# Tuning a nanobody against a bacterial pyrophosphokinase

The target was bacterial 2-amino-4-hydroxy-6-hydroxymethyldihydropteridine pyrophosphokinase.

Target sequence: MTEIAYIGIGSNVGQPLENCLSAIRLLGEMQGCRIDGRSGFYRTEPVGVEGQEWYVNAAVAITTERSPQHLLEGLLALEKKMGRVRKEKWGPRIIDLDLLIHGKRIIEEEGLIVPHPRMHERRFVLVPMADLAPTLVHPVYGKRMIDLLGACHDNGQDVIPLEEE

Starting nanobody, numbered sequentially along the chain: QVQLVESGGGLVQAGASLRLSCAASGSLLDADFYLMGWYRQAPGKQRELVAAIWVIDSETNYADSVKGRFTISRDRAKNMVYLQMNSLKPEDTAVYYCNFEAFLADGDYESWGQGTQVTVSS

Co-folded model of the target and the binder:
């Protein structure tokens, strides 16, 4: 059964934008998955802390034949692949991939909660999601992404569009 | 499960070339992300990575000691991985093992070939 799933993407290590672009490419190479679209890229500035590393965040829509469990397995494996910088040792985690929404499914199992339990509290998720799919309805809260963003009270985090190229 | 069969080892003179082959078969070749590669173990030394390749996108890693001399490649349709070894040195003498590693939700899977001897005489 084919569904549209939404993946949150973030990186603040090494070359964050390049990491996000690589993750998107690899997502599209996963069996039974196809990239439908992506948001622009955004950076999150540190609040009250000088010299801290900025995140680059985005959201991606994929058409997938995978269940939420099978898709999550692929996301975890992708994170592992990208974190393997040296062949004898695992480097630091350089990419974060979050399963945000999988069709209209609501799942609350150990290790798998869909829709993502905190996406509605996070501007770095909602800004890209409202960019990508402003009218998508959250399966639990019944609100569109743009409306969840408008109600989000995460006042301590700036989310700024990042110029590509 | 994945089975690995190596071939191409032998005795050669310093400066010569050899090409190792590894044929993979089994059910895990459908995994999204798996790494195939070559390790070697010389007498009295620890086994060390020589070269590895991610099959999904052909991203490669090489040990410093072999960069510029060895090339790993793959034929995805045939489930084959190759190690082209040029400018061989006596220090390359070792048993070379093919390796398969897949990342799975319930734990990582790893498989090894039986090894093939490469001997480089001075």
């Amino acid at each position: 059964m084919t569904e549209i799933a939404y993946i949150g993407i973030g990186s603040n290590v090494g070359q964050p934008l390049e990491n996000c672009l690589s993750a998107i490419r690899l997502l599209g190479e996963m069996q039974g998955c196809r990239i439908d679209g992506r948001s622009g890229f955004y950076r999150t500035e540190p609040v009250g802390v000088e010299g801290q590393e900025w995140y680059v965040n985005a959201a991606v829509a994929i058409t997938t034949e995978r269940s939420p469990q099978h898709l999550l397995e692929g996301l975890l494996a992708l994170e592992k692949k990208m974190g393997r910088v040296r062949k004898e040792k695992w480097g630091p985690r350089i990419i974060d991939l979050d399963l945000l929404i999988h069709g209209k499914r609501i799942i609350e199992e150990e290790g798998l909660i869909v829709p993502h339990p905190r996406m509605h509290e996070r501007r770095f998720v909602l800004v890209p999601m409202a960019d990508l799919a402003p009218t998508l309805v959250h399966p639990v809260y019944g609100k569109r992404m743009i409306d969840l963003l408008g109600a989000c009270h995460d006042n301590g985090q700036d989310v700024i569009p990042l110029e590509e190229e | 499960q994945v089975q690995l069969v190596e071939s191409g080892g032998g005795l050669v003179q310093a400066g010569a070339s050899l090409r190792l082959s590894c044929a993979a078969s089994g059910s895990l070749l459908d995994a999204d992300f798996y790494l195939m590669g070559w390790y070697r173990q010389a007498p009295g030394k620890q086994r060390e990575l020589v070269a590895a390749i991610w099959v999904i996108d052909s991203e490669t890693n090489y040990a410093d000691s072999v960069k510029g001399r060895f090339t790993i490649s793959r034929d995805r349709a045939k489930n084959m991985v190759y190690l082209q070894m040029n400018s061989l040195k006596p220090e390359d003498t070792a048993v070379y093992y093919c390796n398969f590693e897949a990342f799975l939700a319930d734990g990582d899977y790893e498989s090894w070939g039986q090894g093939t001897q490469v001997t480089v005489s001075s």

Nothing was measured at the bench; every structure and every effect on binding was predicted by a model.

## Valine in place of Asp32

With valine in place of the binder's Asp32, predicted binding fell far below that of the starting design. This CDR1 aspartate had formed a salt bridge with the target's Arg66, hydrogen-bonded to the Gln31 backbone and rested against Met30. Valine's side chain can make neither polar interaction, and the mutant had no reliable pose.

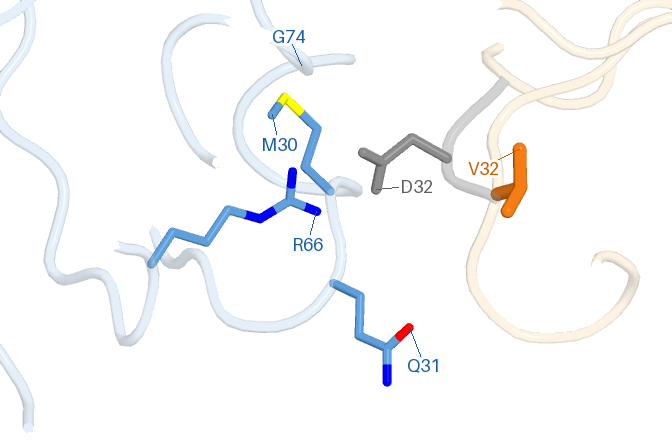
Valine in place of Asp32, overlaid on the earlier pose near target Met30, Gln31 and Arg66, with the old side chain gray, the new one orange and the target's residues blue. The close-ups each come from a single predicted structure, whose polar contacts are dashed; the text goes by what most predictions agree on, which may be fewer bonds.

## Histidine in place of Ile56, tyrosine in place of Phe103

For histidine in place of Ile56 with tyrosine in place of Phe103, the computed verdict was unfavorable. In CDR2, residue 56 traded the target's Glu29 for Lys81, while its neighbor Asp57 lost touch with target Leu26. In CDR3, tyrosine kept phenylalanine's contacts with target Lys80 and Trp90, adding Ala77 and a hydrogen bond to Arg84. Neither swap could be blamed alone.

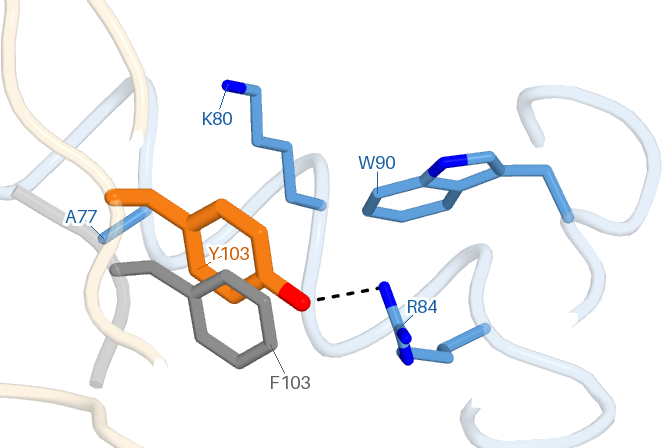
Tyrosine in place of Phe103, with target Ala77, Lys80, Arg84 and Trp90.

## Glutamine in place of Asp32

Modeling suggested that the binder lost a great deal of affinity with glutamine in place of Asp32. Glutamine can still form hydrogen bonds, but it is longer and has no charge to pair with the target's Arg66. No convincing pose emerged, so polarity alone seemed insufficient.

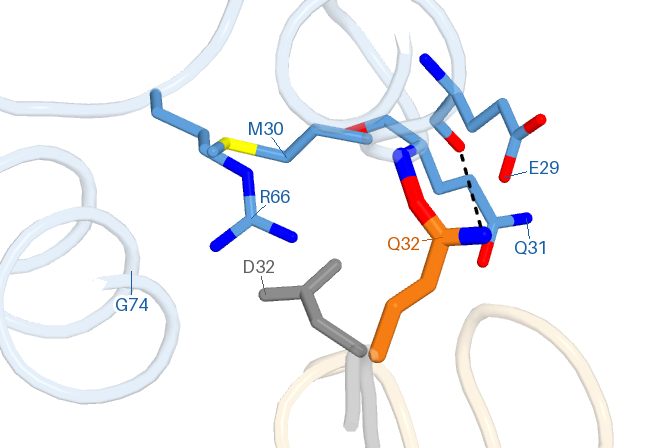
Glutamine in place of Asp32, with target Met30, Gln31 and Arg66.

## Phenylalanine in place of Trp54, asparagine in place of Asp108

The binder with phenylalanine in place of Trp54 and asparagine in place of Asp108 was predicted to match the current lead, still the starting design. The smaller CDR2 ring kept the target's Lys81 but lost Arg84. In CDR3, asparagine gave up the salt bridge to target Lys80 and leaned on Trp90, while the binder's Phe103 picked up Lys81. Gains may have offset losses, and neither swap was kept.

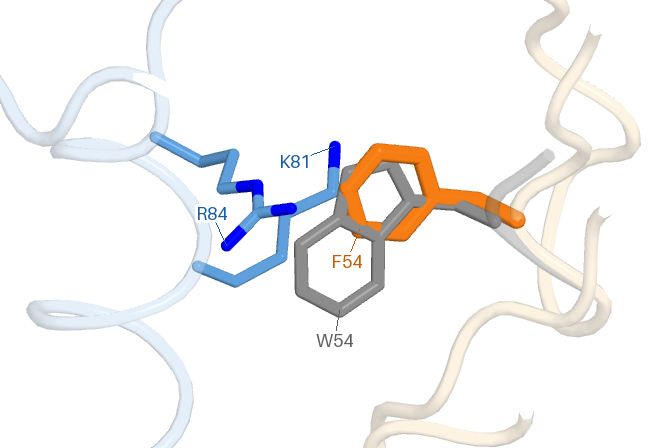
Phenylalanine in place of Trp54, with target Lys81 and Arg84.

## Proline in place of Glu101

With proline in place of Glu101, modeled affinity sank far below the current lead's. The glutamate had paired with the target's Arg84, and the mutant could not be placed with confidence. Besides removing a charge, proline restricts the backbone and lacks an amide hydrogen, which may have distorted CDR3.

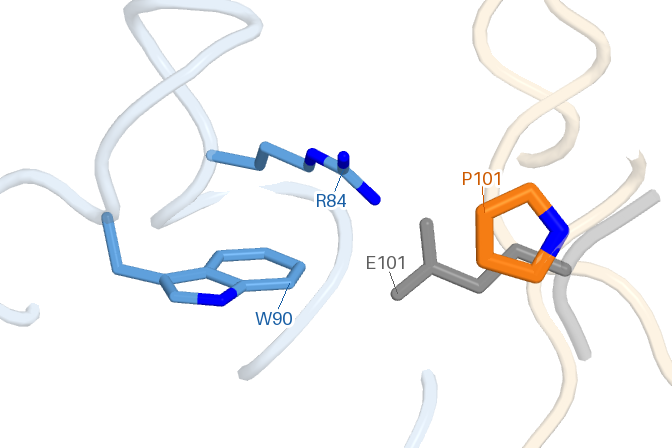
Proline in place of Glu101, overlaid on the earlier pose near target Arg84 and Trp90.

## Leucine in place of Phe33

The mutant with leucine in place of Phe33 was expected to bind less avidly than the current lead. This CDR1 ring had nestled among the target's Leu26, Met30, Ala77, Leu78 and Lys81, a largely hydrophobic patch. Leucine is greasy too, but smaller and not flat, so it may have filled the space poorly. Its pose was uncertain.

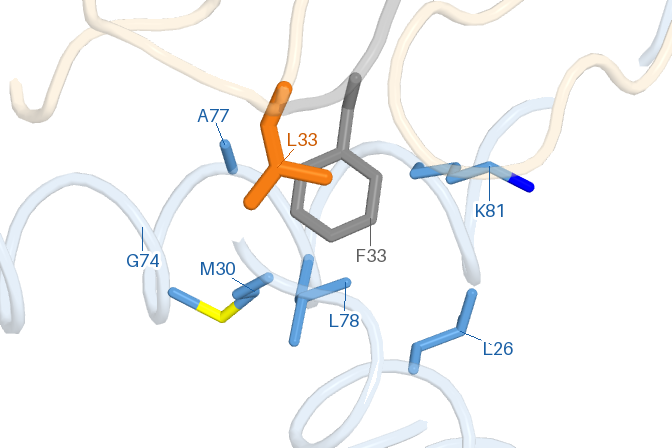
Leucine in place of Phe33, with target Leu26, Met30, Ala77, Leu78 and Lys81.

## Serine in place of Asp32

When serine went in place of Asp32, predicted binding dropped steeply, again without a trustworthy pose. Serine is small and polar but cannot form a salt bridge with the target's Arg66. Together with valine and glutamine, it pointed to the negative charge as the likely requirement.

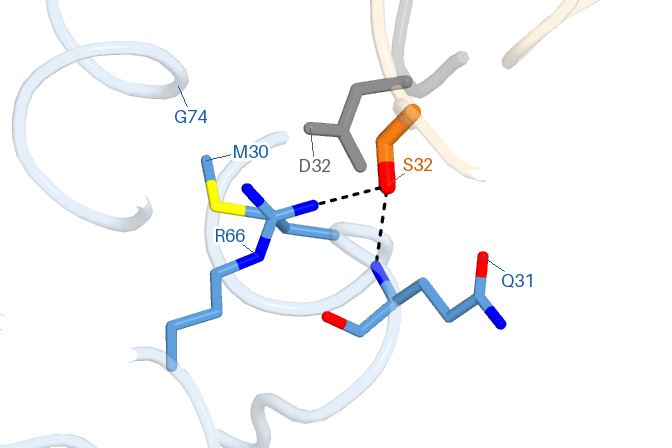
Serine in place of Asp32, with target Met30, Gln31 and Arg66.

## Threonine in place of Leu35, asparagine in place of Glu101

For threonine in place of Leu35 with asparagine in place of Glu101, the predicted verdict was neutral. The CDR1 leucine had only grazed the target's Arg84, and threonine made no lasting contact. Asparagine lost the Arg84 salt bridge and merely brushed target Lys87. That bridge therefore looked dispensable, suggesting that proline's problem had been the backbone. The lead stayed unchanged.

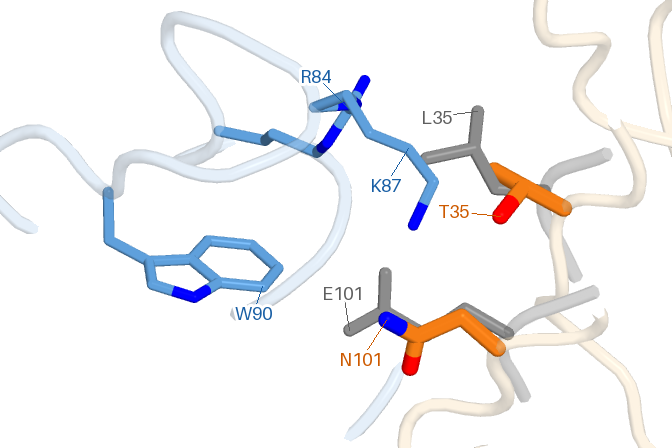
Threonine in place of Leu35 and asparagine in place of Glu101, with target Arg84, Lys87 and Trp90.

## Arginine in place of Asp32, tyrosine in place of Phe33

Modeling pointed to a large loss of affinity with arginine in place of Asp32 and tyrosine in place of Phe33, and gave no dependable pose. Arginine put a positive charge where aspartate had paired with the target's Arg66, while tyrosine brought a hydroxyl to a ring that had sat in hydrophobic surroundings. Losing Asp32 had been costly by itself, so tyrosine's share was unknown.

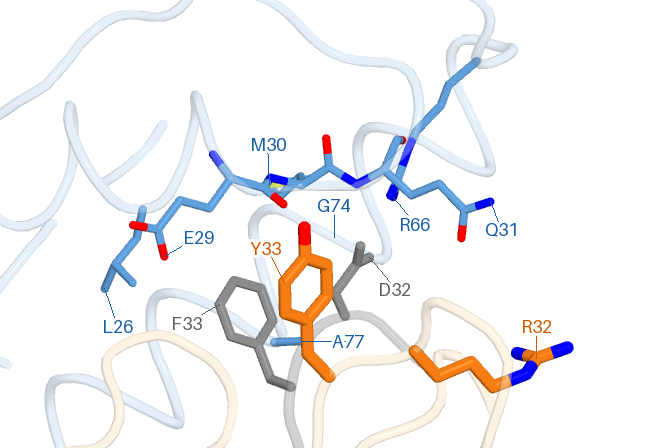
Arginine in place of Asp32 and tyrosine in place of Phe33, overlaid on the earlier pose near target Leu26, Met30, Gln31 and Arg66.

## Glutamate in place of Asn61

The binder with glutamate in place of Asn61 was predicted to outbind the current lead. The CDR2 asparagine had only skimmed the target's Val85 and Lys87, whereas glutamate formed a salt bridge with Arg84. A longer, negative side chain plausibly suited this loop, which also carries Arg86 and Lys87. The mutant became the current lead.

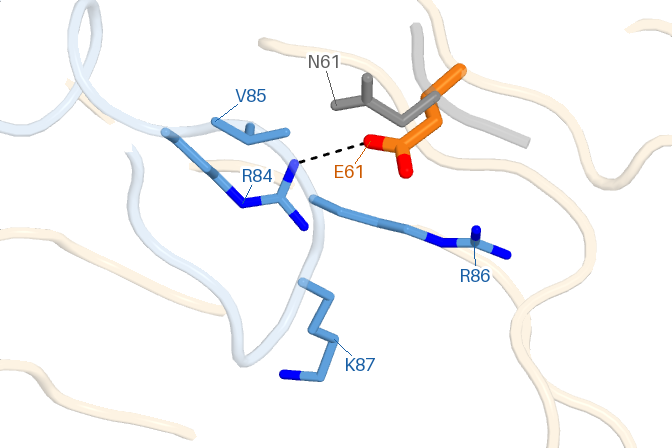
Glutamate in place of Asn61, with target Arg84, Val85, Arg86 and Lys87.

## Alanine in place of Leu35, glycine in place of Ala102

With alanine in place of Leu35 and glycine in place of Ala102, computed affinity sank below the current lead's. In that lead, Leu35 lay against the target's Arg84, a contact alanine lost. Residue 102 had no stable target contact in either form, though glycine may have loosened CDR3. The mutant regained the hydrogen bond from Asp32 to the target's Gln31 backbone, evidently without making up the difference. The two swaps' effects could not be separated.

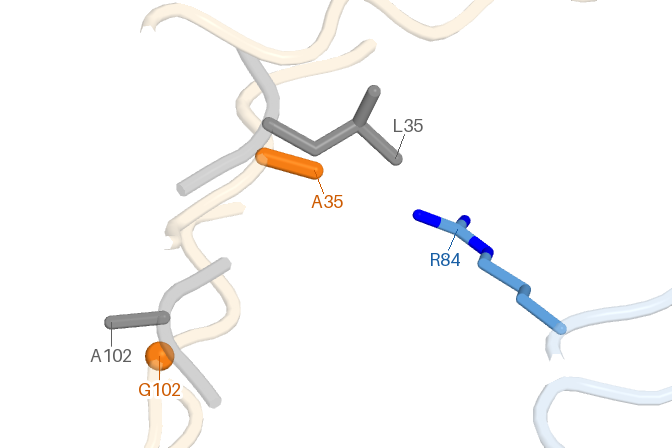
Alanine in place of Leu35 and glycine in place of Ala102, with target Arg84.

## Lysine in place of Asp57

The mutant with lysine in place of Asp57 was expected to bind far less avidly than the current lead. The aspartate had bridged the target's Arg25 and Lys81 while touching Leu26. A positive charge between those two basic residues would probably be repelled, and no credible pose was found.

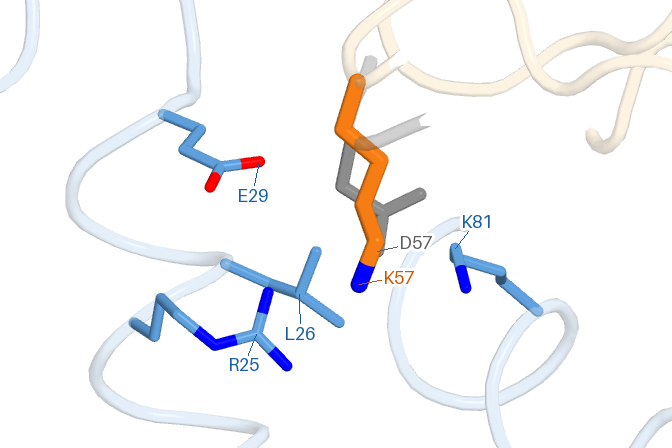
Lysine in place of Asp57, with target Arg25, Leu26 and Lys81.

## Valine in place of Ile56

With valine in place of Ile56, predicted binding stayed flat. Valine still touched the target's Glu29, so isoleucine's extra carbon seemed unnecessary. Elsewhere, the binder's Leu35 shifted from target Arg84 to Lys87, which also gained a hydrogen bond from the binder's Asn99. The lead kept its isoleucine.

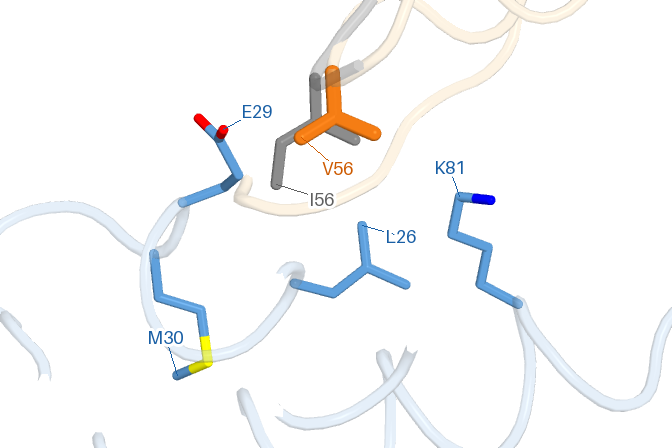
Valine in place of Ile56, with target Leu26, Glu29, Met30 and Lys81.

## Threonine in place of Ile56, glycine in place of Glu61

For threonine in place of Ile56 with glycine in place of Glu61, the modeled verdict was strongly unfavorable. The more polar threonine hardly reached the target's Glu29, and glycine gave up the salt bridge to Arg84. The binder's Asp57 also lost its bridge to target Arg25. CDR2 thus loosened at several points, with neither swap clearly responsible.

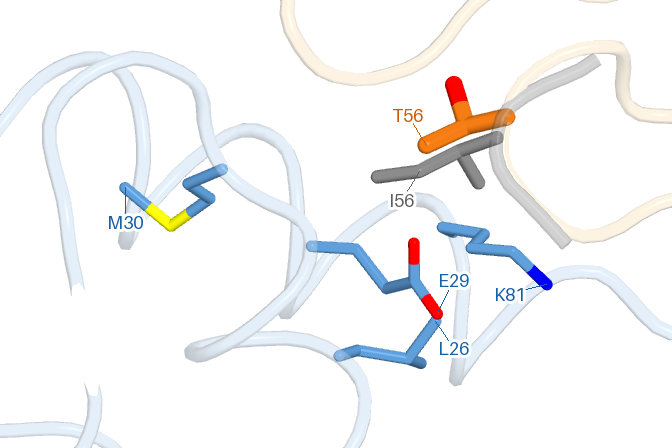
Threonine in place of Ile56, with target Leu26, Glu29, Met30 and Lys81.

## Valine in place of Asp57

Modeling suggested that the binder retained its affinity with valine in place of Asp57. Both of the aspartate's salt bridges vanished, but valine lay against the target's Leu26 and took over the Glu29 contact from the binder's Ile56. The binder's Glu59 paired with target Arg25, perhaps compensating. Position 57 apparently tolerated losing its charge much better than reversing it. The swap was not kept.

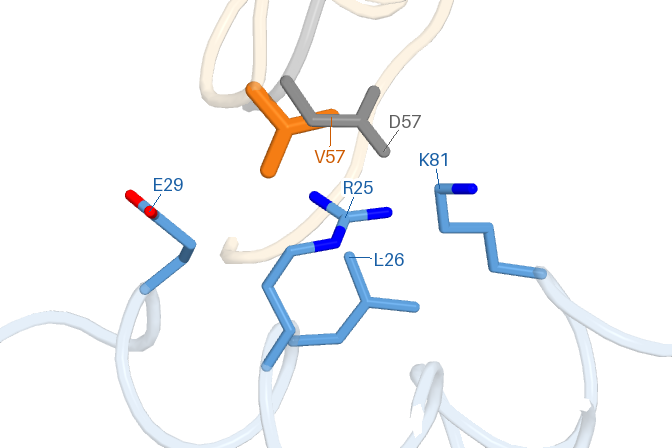
Valine in place of Asp57, with target Arg25, Leu26, Glu29 and Lys81.

## Aspartate in place of Glu101

The binder with aspartate in place of Glu101 was predicted to match the current lead, in which the glutamate no longer held a steady contact. Aspartate formed salt bridges with the target's Arg84 and Lys87. The binder's Leu35 also met Lys87, and framework Tyr39 hydrogen-bonded to target Lys87 and Glu88. These contacts did not explain the flat result, and glutamate stayed.

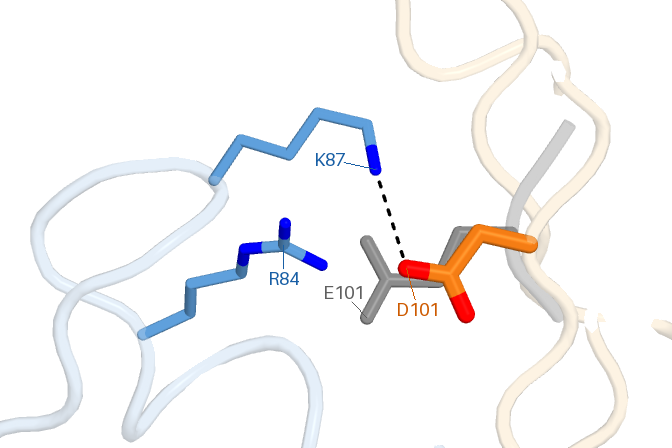
Aspartate in place of Glu101, with target Arg84 and Lys87.

## Isoleucine in place of Phe103

With isoleucine in place of Phe103, predicted affinity rose above the current lead's. Isoleucine touched the same target residues, Lys80 and Trp90, so a ring was not required. Elsewhere, framework Tyr39 gained packing and a hydrogen bond with target Glu88, and framework Leu49 met Lys87, while the binder's Leu35 and Glu61 both let go of Arg84. The smaller side chain may have let the nanobody settle differently against this loop. The mutant became the current lead.

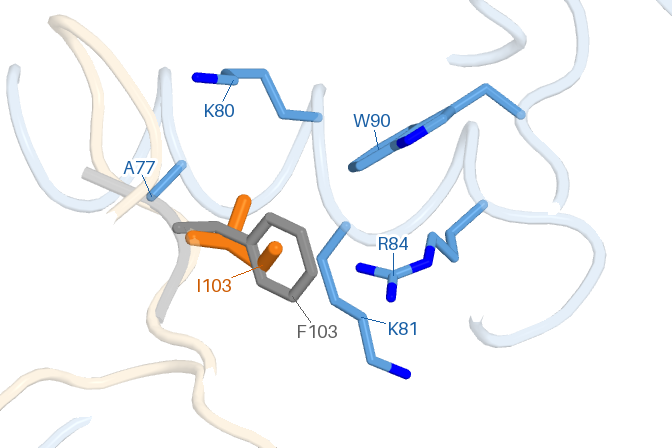
Isoleucine in place of Phe103, with target Lys80, Arg84 and Trp90.

## Valine in place of Ile56, tyrosine in place of Asp106

The mutant with valine in place of Ile56 and tyrosine in place of Asp106 was expected to bind more avidly than the current lead. Valine preserved contacts with the target's Leu26 and Glu29. In CDR3, the aspartate had made no lasting contact, but tyrosine lay against target Glu73 and Leu76, and the binder's Gly107 backbone gained a hydrogen bond to Lys80.

A ring can cover a leucine, and removing an acid near Glu73 may have eased repulsion. Valine's neutral showing in an earlier lead made tyrosine the likelier contributor, though it was never tried alone. Both swaps were kept.

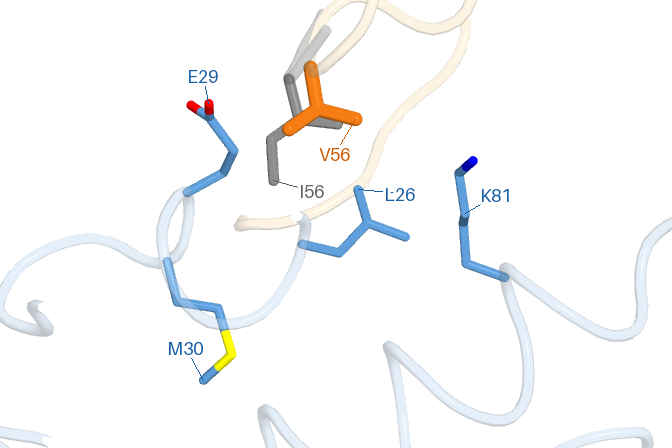
Valine in place of Ile56, with target Leu26, Glu29, Met30 and Lys81.

## What the predictions favor

That last mutant was the best overall, carrying Val56, Glu61, Ile103 and Tyr106. It had a confidently modeled interface and was predicted to bind far better than the starting design.

Final sequence: QVQLVESGGGLVQAGASLRLSCAASGSLLDADFYLMGWYRQAPGKQRELVAAIWVVDSETEYADSVKGRFTISRDRAKNMVYLQMNSLKPEDTAVYYCNFEAILAYGDYESWGQGTQVTVSS

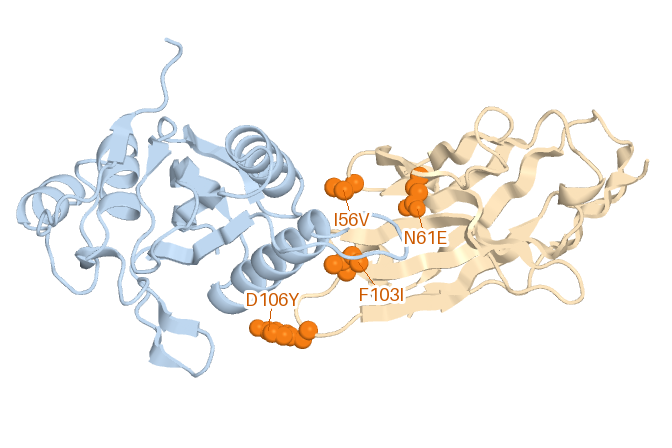
The final complex, with the target pale blue, the binder pale orange and the side chains that differ from the start as orange spheres.

The predictions favored a CDR1 anchor, with aspartate at binder position 32 facing the target's Arg66 and phenylalanine at 33 in the patch around Leu26, Met30 and Leu78. In CDR2, they favored isoleucine or valine at 56, and aspartate or valine at 57. Glutamate at 61 helped beside the target's basic loop, although its salt bridge to Arg84 gave way to contacts with Arg86 and Lys87, including a hydrogen bond to the Lys87 backbone.

In CDR3, the models preferred isoleucine at 103 against the target's Lys80 and Trp90, and probably tyrosine at 106 over Glu73 and Leu76. Acids at binder positions 101, 108 and 110 paired with target Arg84, Lys80 and Lys87, though the first two were replaceable within double mutants.

The swaps to avoid, by these predictions, were removing the charge at 32, shrinking the ring at 33 to leucine, putting a positive charge at 57 and placing proline at 101.